# Nanobody replacements against the cyanophage baseplate Pam3 plug gp18 domain-containing protein

Target: MNLQEIPLTPNNQHFSITLAGQLLNMRIIWRDAAGWVMDLMNSADEVLISGAPLVPGVDLLAQYKHLGIKGALVVAVENTAEQYPSKTNLGLASHLYFIPESP

Starting nanobody, numbered sequentially along the chain: EVQLVESGGGLVQPGGSLRLSCTTSTSGFIILFMGWYRQAPGKQRELVASITRDGRTRYADSMKGRFTISRDNARNTVFLEMNNLTTEDTAVYYCNAIAISSSRRVHGYWGQGTQVTVSS

Backbone model:
Amino acid sequence: MNLQEIPLTPNNQHFSITLAGQLLNMRIIWRDAAGWVMDLMNSADEVLISGAPLVPGVDLLAQYKHLGIKGALVVAVENTAEQYPSKTNLGLASHLYFIPESP
Amino acid sequence: EVQLVESGGGLVQPGGSLRLSCTTSTSGFIILFMGWYRQAPGKQRELVASITRDGRTRYADSMKGRFTISRDNARNTVFLEMNNLTTEDTAVYYCNAIAISSSRRVHGYWGQGTQVTVSS
């Protein structure tokens, strides 16, 4: 199984990233009630996914197969007592991975 | 599935040292990161140290300088070296692994724990 870690910091951030050969823009924003949420945009900044919370343990792209991004986007947290990445542990004790589909 | 077996606990005098081992066996999973946690009687389980798949380590503030986490990838084993032990370190120590399956789901696994007792 091939893994790509997407390096994050515990800050609001917006960056370009290539997932399964597709150039995208990703935005990660802390929202008090929802925690860390992700927006995903194409290279023209058109929104593909808006406001997806960083829910650990599941594929964040599961409901978005129509976008053609060939893989899974998964949050994993080191501290099993915490259900979600905290405001301060994003990219430190919590990690975002992309797992490409096997060819 | 992932199975975790801890060893190396026991009775040690204050100022002493101990090395804990956690051996993993897995079928169809990749270990993303592992950690050592401890729980003293009447207290909540707390992080001691963690190590990622690529070897990055994190320690609880009170453990820095005394405890060292390391891994032996060839033997699928993670170690905790504990030095300068005090009675405050008496607890059951648990190994934890966070793993991802071929179905791309993340799972957490715990060992049964190994007792560390620091007493004169």
């Amino acid at each position: 199984m091939n893994l790509q870690e997407i390096p994050l910091t515990p800050n609001n951030q917006h960056f370009s990233i290539t997932l399964a050969g597709q150039l995208l823009n990703m935005r990660i924003i802390w929202r008090d009630a929802a925690g860390w949420v992700m927006d995903l945009m194409n290279s023209a900044d058109e929104v593909l996914i808006s406001g997806a919370p960083l829910v650990p343990g599941v594929d964040l792209l599961a409901q978005y197969k129509h976008l053609g991004i060939k893989g899974a986007l998964v949050v994993a947290v080191e501290n099993t007592a915490e259900q979600y990445p905290s405001k301060t542990n994003l990219g430190l004790a919590s990690h975002l991975y992309f797992i490409p589909e096997s060819p | 599935e992932v199975q975790l077996v801890e060893s190396g606990g026991g009775l040690v005098q204050p100022g002493g040292s101990l090395r804990l081992s956690c051996t993993t066996s897995t079928s169809g999973f990749i270990i993303l990161f592992m950690g050592w946690y401890r729980q003293a009687p009447g207290k909540q389980r707390e992080l001691v140290a963690s190590i990622t798949r690529d070897g990055r380590t994190r320690y609880a503030d009170s453990m820095k300088g005394r405890f060292t986490i390391s891994r032996d990838n060839a033997r699928n084993t993670v170690f905790l070296e504990m030095n300068n032990l005090t009675t405050e370190d008496t607890a059951v120590y648990y190994c934890n692994a966070i793993a991802i399956s071929s179905s791309r789901r993340v799972h957490g696994y715990w060992g049964q724990g190994t007792q560390v007792t620091v007493s004169s």

All structures and outcomes below came from computation, not from experiment.

## Trial 1: positions 58 and 105

The replacements were R to F at position 58 (CDR2) and R to Y at position 105 (CDR3). R58 had formed a salt bridge with target E78 and touched A93; R105 had grazed target G57 and V58. Probably, the pair left the binder binding far less tightly. No reliable pose emerged, plausibly because the salt bridge was removed.

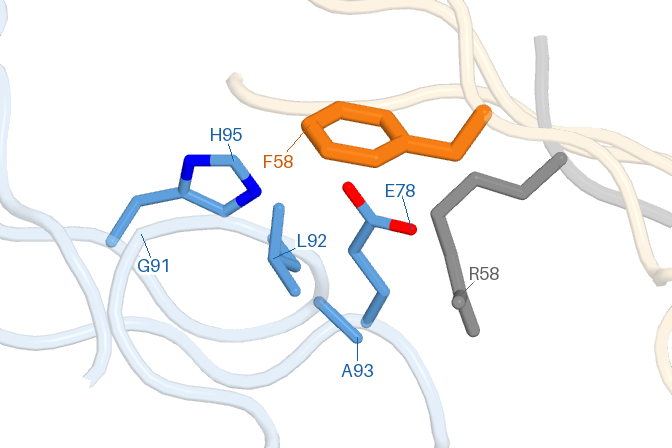
R to F at position 58 (old side chain gray, new orange), with target E78, L92 and A93 in blue. Throughout, dashed lines are the polar contacts of just the one model drawn; a bond that most other predictions lack is treated as absent in the text.

## Trial 2: positions 33 and 104

The binder was altered by F to Y at position 33 (CDR1) and R to F at position 104 (CDR3). F33 had contacted target A76, V77, E78 and H95, and R104 target A72 and I99. The predicted grip loosened. The complex was too uncertain to explain why.

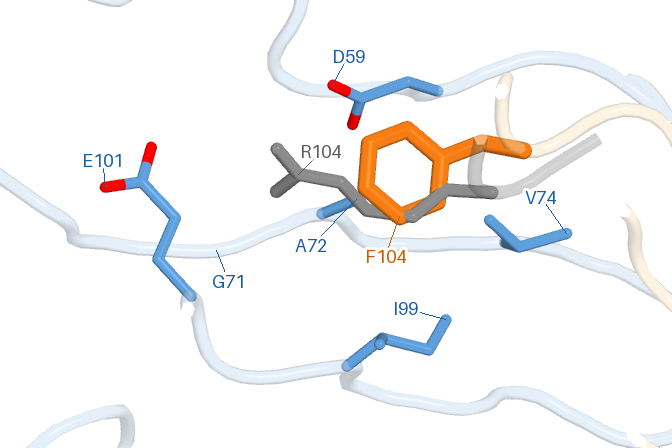
R to F at position 104, with target A72, V74 and I99.

## Trial 3: positions 33 and 104

The same contact sites received F to I at position 33 and R to K at position 104. The pair was a predicted winner and became the reference. I33 retained target E78 and H95, and K104 retained A72 and I99. Binder R58 and N96 gained hydrogen bonds to the target backbone at L92 and N79, respectively, perhaps reflecting closer seating.

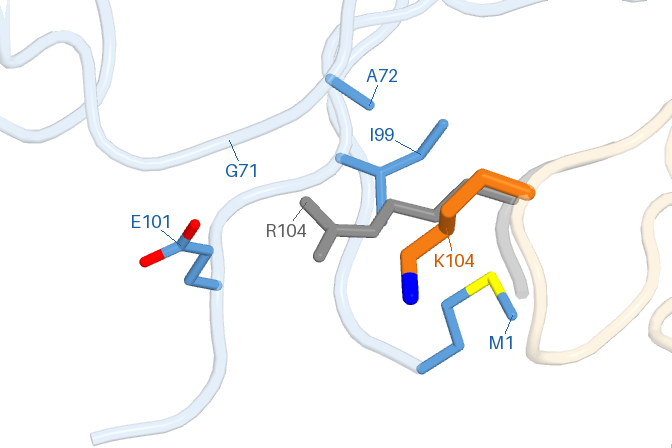
R to K at position 104, with target A72 and I99.

## Trial 4: position 103

The replacement was S to D at position 103 (CDR3), where serine had made no lasting target contact. It seemed to help modelled binding and was carried forward. D103 also lacked a steady partner, and binder N96 lost target N79, so the contacts did not explain the gain.

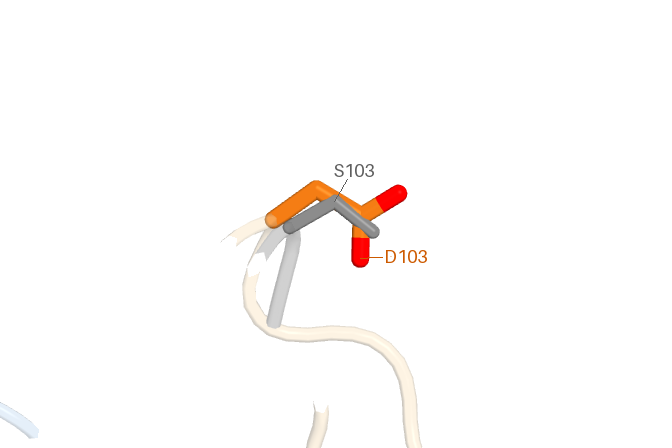
S to D at position 103, with no target residue near enough to draw.

## Trial 5: positions 53 and 100

This trial combined R to I at position 53 (CDR2) with I to V at position 100 (CDR3). R53 had rested against target L3, and I100 against target V74 and I99. The resulting binder was expected to bind more tightly and became the reference. I53 met target M1, while V100 kept only I99. The nonpolar patch around target M1 and L3 may have preferred an uncharged neighbor, although neither replacement was tested alone.

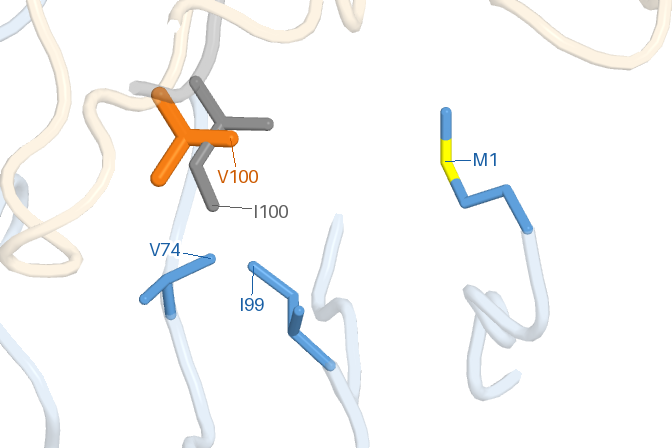
I to V at position 100, with target M1, V74 and I99.

## Trial 6: positions 56 and 58

CDR2 was altered by R to K at position 56 and R to V at position 58. The arginines had formed salt bridges with target E5 and E78, respectively, and R58 had also engaged target L92 and A93. The computed grip loosened sharply. No dependable pose was found; valine's inability to pair with E78 may have contributed.

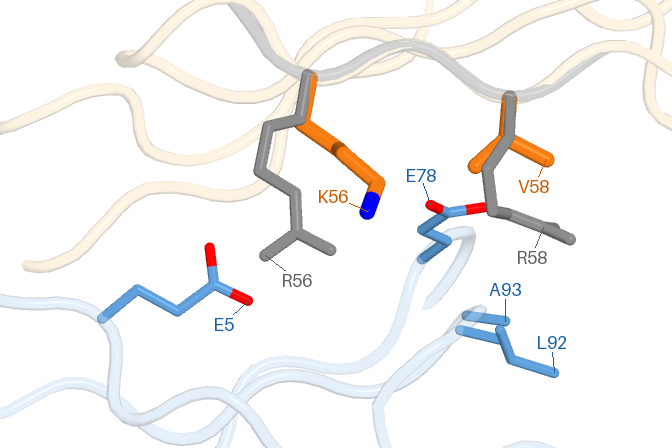
R to K at position 56 and R to V at position 58, overlaid on the reference pose, with target E5 and E78.

## Trial 7: positions 50 and 56

CDR2 received S to N at position 50 and R to S at position 56. S50 had hydrogen-bonded to target E78, and R56 had paired with target E5. This was a predicted loser for binding. N50 kept the hydrogen bond, but S56 had no steady partner and binder V106 left target A76. The missing salt bridge was a likely cause.

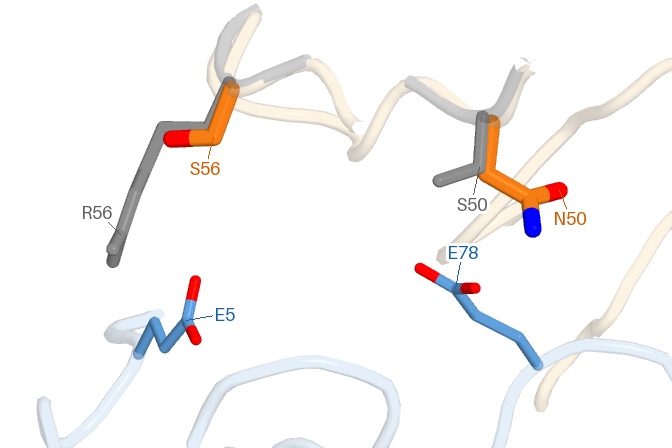
S to N at position 50 and R to S at position 56, with target E5 and E78.

## Trial 8: positions 52 and 54

The CDR2 replacements were T to S at position 52 and D to T at position 54. T52 had brushed target H95 and Y97, while D54 had sat near the similarly charged target E5. The pair appeared to help predicted binding and entered the reference. Both new hydroxyls hydrogen-bonded to E5, and binder I53 gained contact with target Y97. Exchanging repulsion for hydrogen bonds probably suited this acidic site.

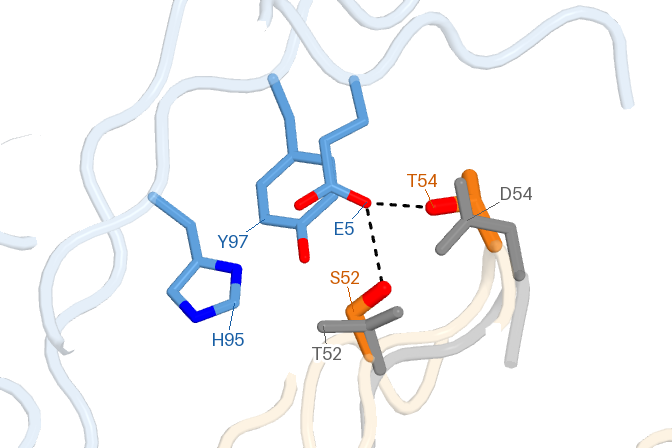
T to S at position 52 and D to T at position 54, with target E5, H95 and Y97.

## Trial 9: positions 32 and 107

This trial paired L to Q at position 32 (CDR1) with H to F at position 107 (CDR3). L32 had lain against target Y97 and hydrogen-bonded to it through its own backbone; H107 had grazed target A81. The binder was predicted to bind much less tightly. It could not be placed reliably, though polar glutamine may have substituted poorly for leucine.

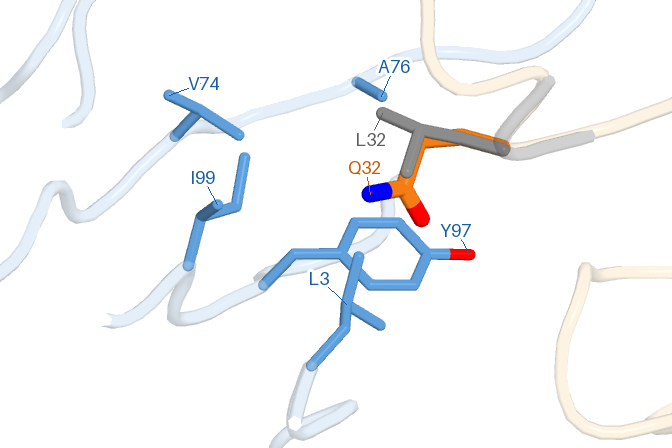
L to Q at position 32, overlaid on the reference pose, with target L3, V74 and Y97.

## Trial 10: positions 30 and 33

CDR1 was altered by I to L at position 30 and I to F at position 33. I30 had contacted target M1, and I33 target A76, E78 and H95. The modelled grip loosened greatly. L30 only skimmed target L3, and F33 added Y97. Hydrogen bonds from binder Y37 to target N79 and binder S52 to target E5 disappeared, suggesting that the repacking disturbed neighboring residues.

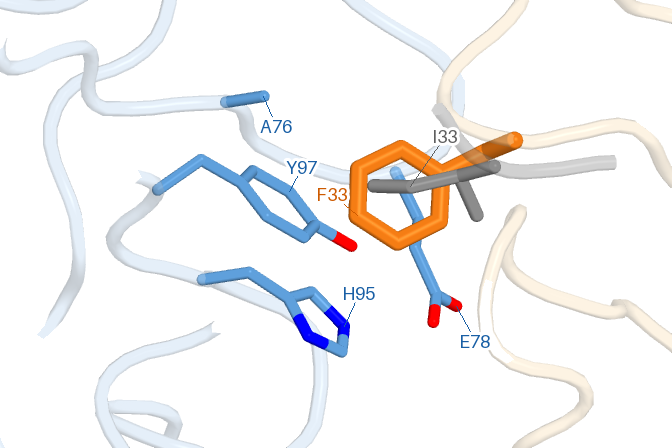
I to F at position 33, with target A76, E78, H95 and Y97.

## Trial 11: positions 33 and 56

Here I to F at position 33 accompanied R to H at position 56. I33 had the contacts just described, and R56 had bonded to target E5 and the G91 backbone. The pair was a heavy loser in predicted binding. F33 again reached target Y97, H56 lacked steady contacts, and binder W110 left target N79. Binder S52 lost E5 in both phenylalanine variants, hinting at crowding by the ring.

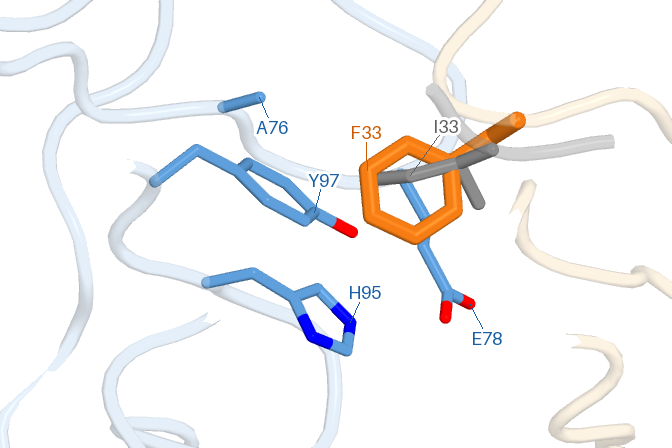
I to F at position 33, with target A76, E78, H95 and Y97.

## Trial 12: positions 54 and 56

The replacements were T to D at position 54 and R to K at position 56, both at sites that had bonded to target E5. They seemed to hurt computed binding. D54 again placed negative charge near E5, and K56 scarcely reached target E5 or G91. Binder I53 and I98 lost target Y97 and T80, respectively. Repulsion and lysine's shorter reach may both have mattered.

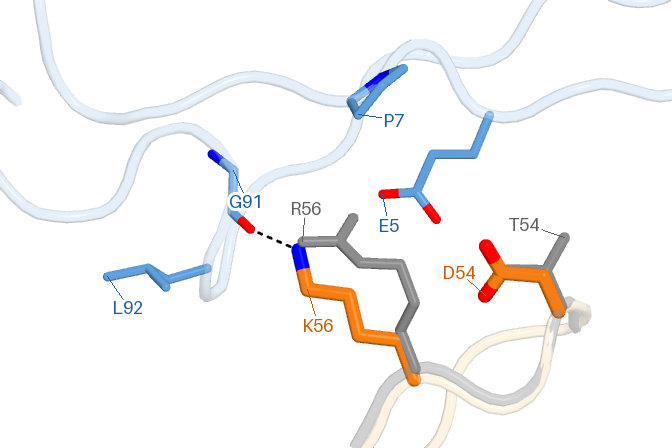
T to D at position 54 and R to K at position 56, with target E5 and G91.

## Trial 13: positions 32 and 98

This trial combined L to V at position 32 with I to T at position 98 (CDR3). L32 had leaned on target Y97, and I98 on target T80. The expected result was far weaker binding. V32 kept its Y97 contacts, T98 hydrogen-bonded to the target V77 backbone, and binder I30 reached target I99. These gains apparently did not offset losing the T80 contact and binder Y37's hydrogen bond to target N79.

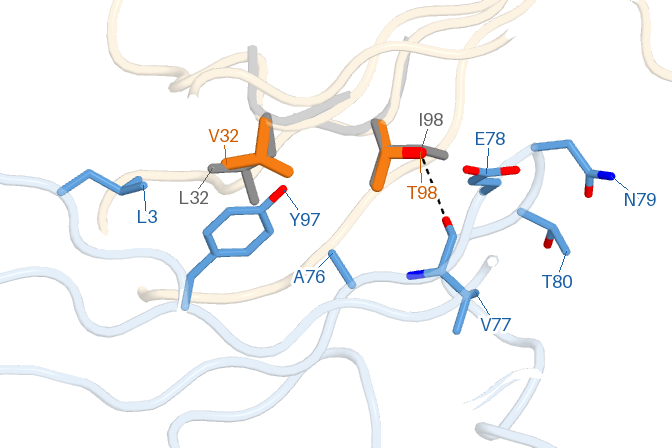
L to V at position 32 and I to T at position 98, with target V77, T80 and Y97.

## Trial 14: positions 32 and 106

The binder was altered by L to Y at position 32, beside target Y97, and V to N at position 106 (CDR3). V106 had shared a backbone hydrogen bond with target G57 and nestled against G57, V74 and A81. The predicted grip loosened markedly. Y32 contacted target L3, A76, Y97 and I99, while N106 bonded to the target V75 backbone. Binder I98 and V100 lost target T80 and I99, suggesting that CDR3 had been displaced.

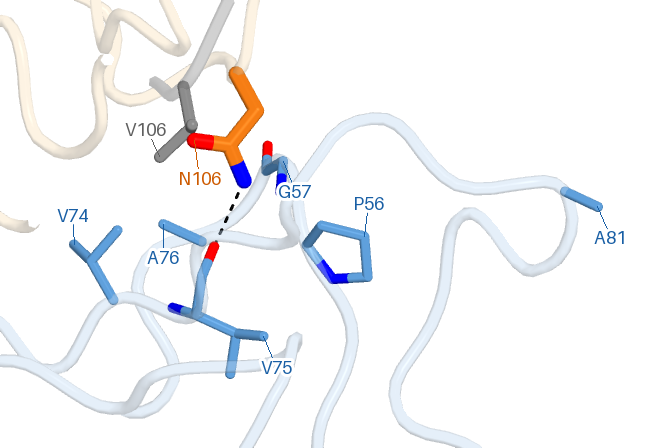
V to N at position 106, with target G57, V74, V75 and A81.

## Trial 15: positions 30 and 56

The replacements were I to Y at position 30 and R to H at position 56. I30 had touched target M1, and R56 had held target E5 and G91. The pair lost to the reference in modelled binding. Y30 covered target M1 and L3, but H56 only grazed E5, so the lost arginine bonds probably outweighed any added packing.

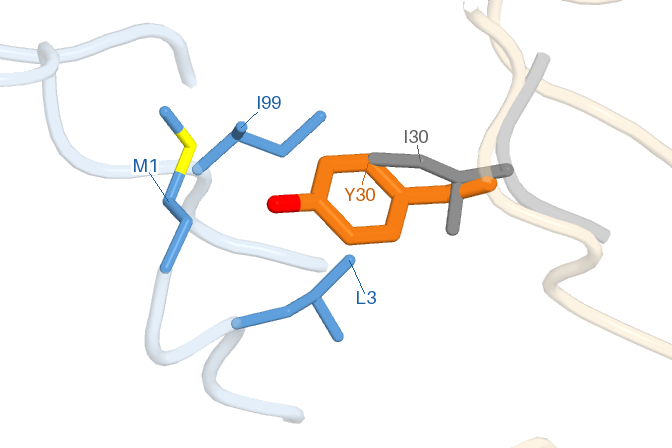
I to Y at position 30, with target M1, L3 and I99.

## Trial 16: position 107

The replacement was H to Y at position 107, where histidine had lightly touched target A81. It seemed not to matter for predicted binding, and the reference was retained. Y107 made equally marginal contact, consistent with a peripheral site.

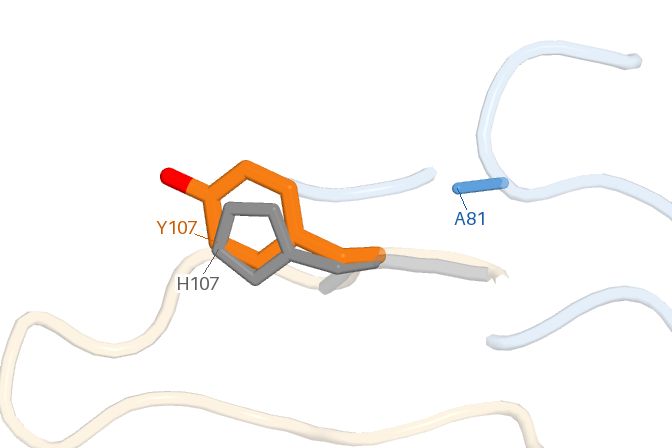
H to Y at position 107, with target A81.

## Resulting design and target preferences

The best design arose in trial 8 and was predicted to bind far better than the starting nanobody. It carried the new residues I33, S52, I53, T54, V100, D103 and K104.

Final sequence: EVQLVESGGGLVQPGGSLRLSCTTSTSGFIILIMGWYRQAPGKQRELVASISITGRTRYADSMKGRFTISRDNARNTVFLEMNNLTTEDTAVYYCNAIAVSSDKRVHGYWGQGTQVTVSS

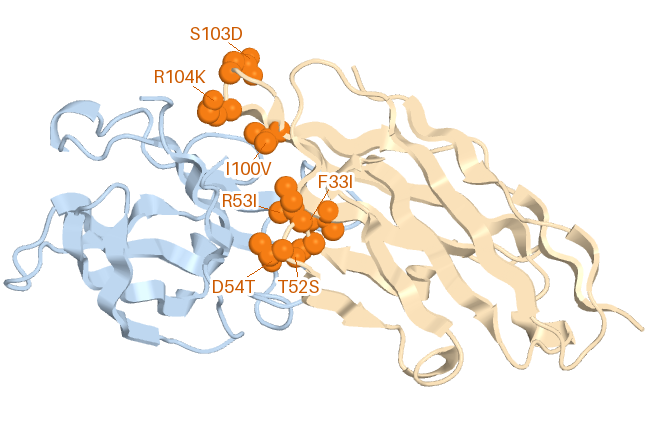
The final complex, with the target pale blue, the binder pale orange and side chains differing from the start as orange spheres.

The predictions favored a CDR2 that complemented the target's glutamates: binder R56, S52 and T54 around E5, and binder R58 and S50 at E78. They also favored aliphatic side chains for packing, with binder I30 on target M1, L32 and I53 on Y97, I33 on A76 and H95, I98 on T80, V100 on I99, and V106 on G57 and V74. Binder K104 lay against target A72 and I99, and framework Y37 held the target N79 backbone. Binder D103 helped without an evident contact.

Because most replacements came in pairs, individual preferences remained inferences. The predictions disfavored variants that replaced binder R56 or R58, put an acid near target E5, placed an aromatic ring at binder position 33, altered binder L32, or made binder position 98 or 106 polar.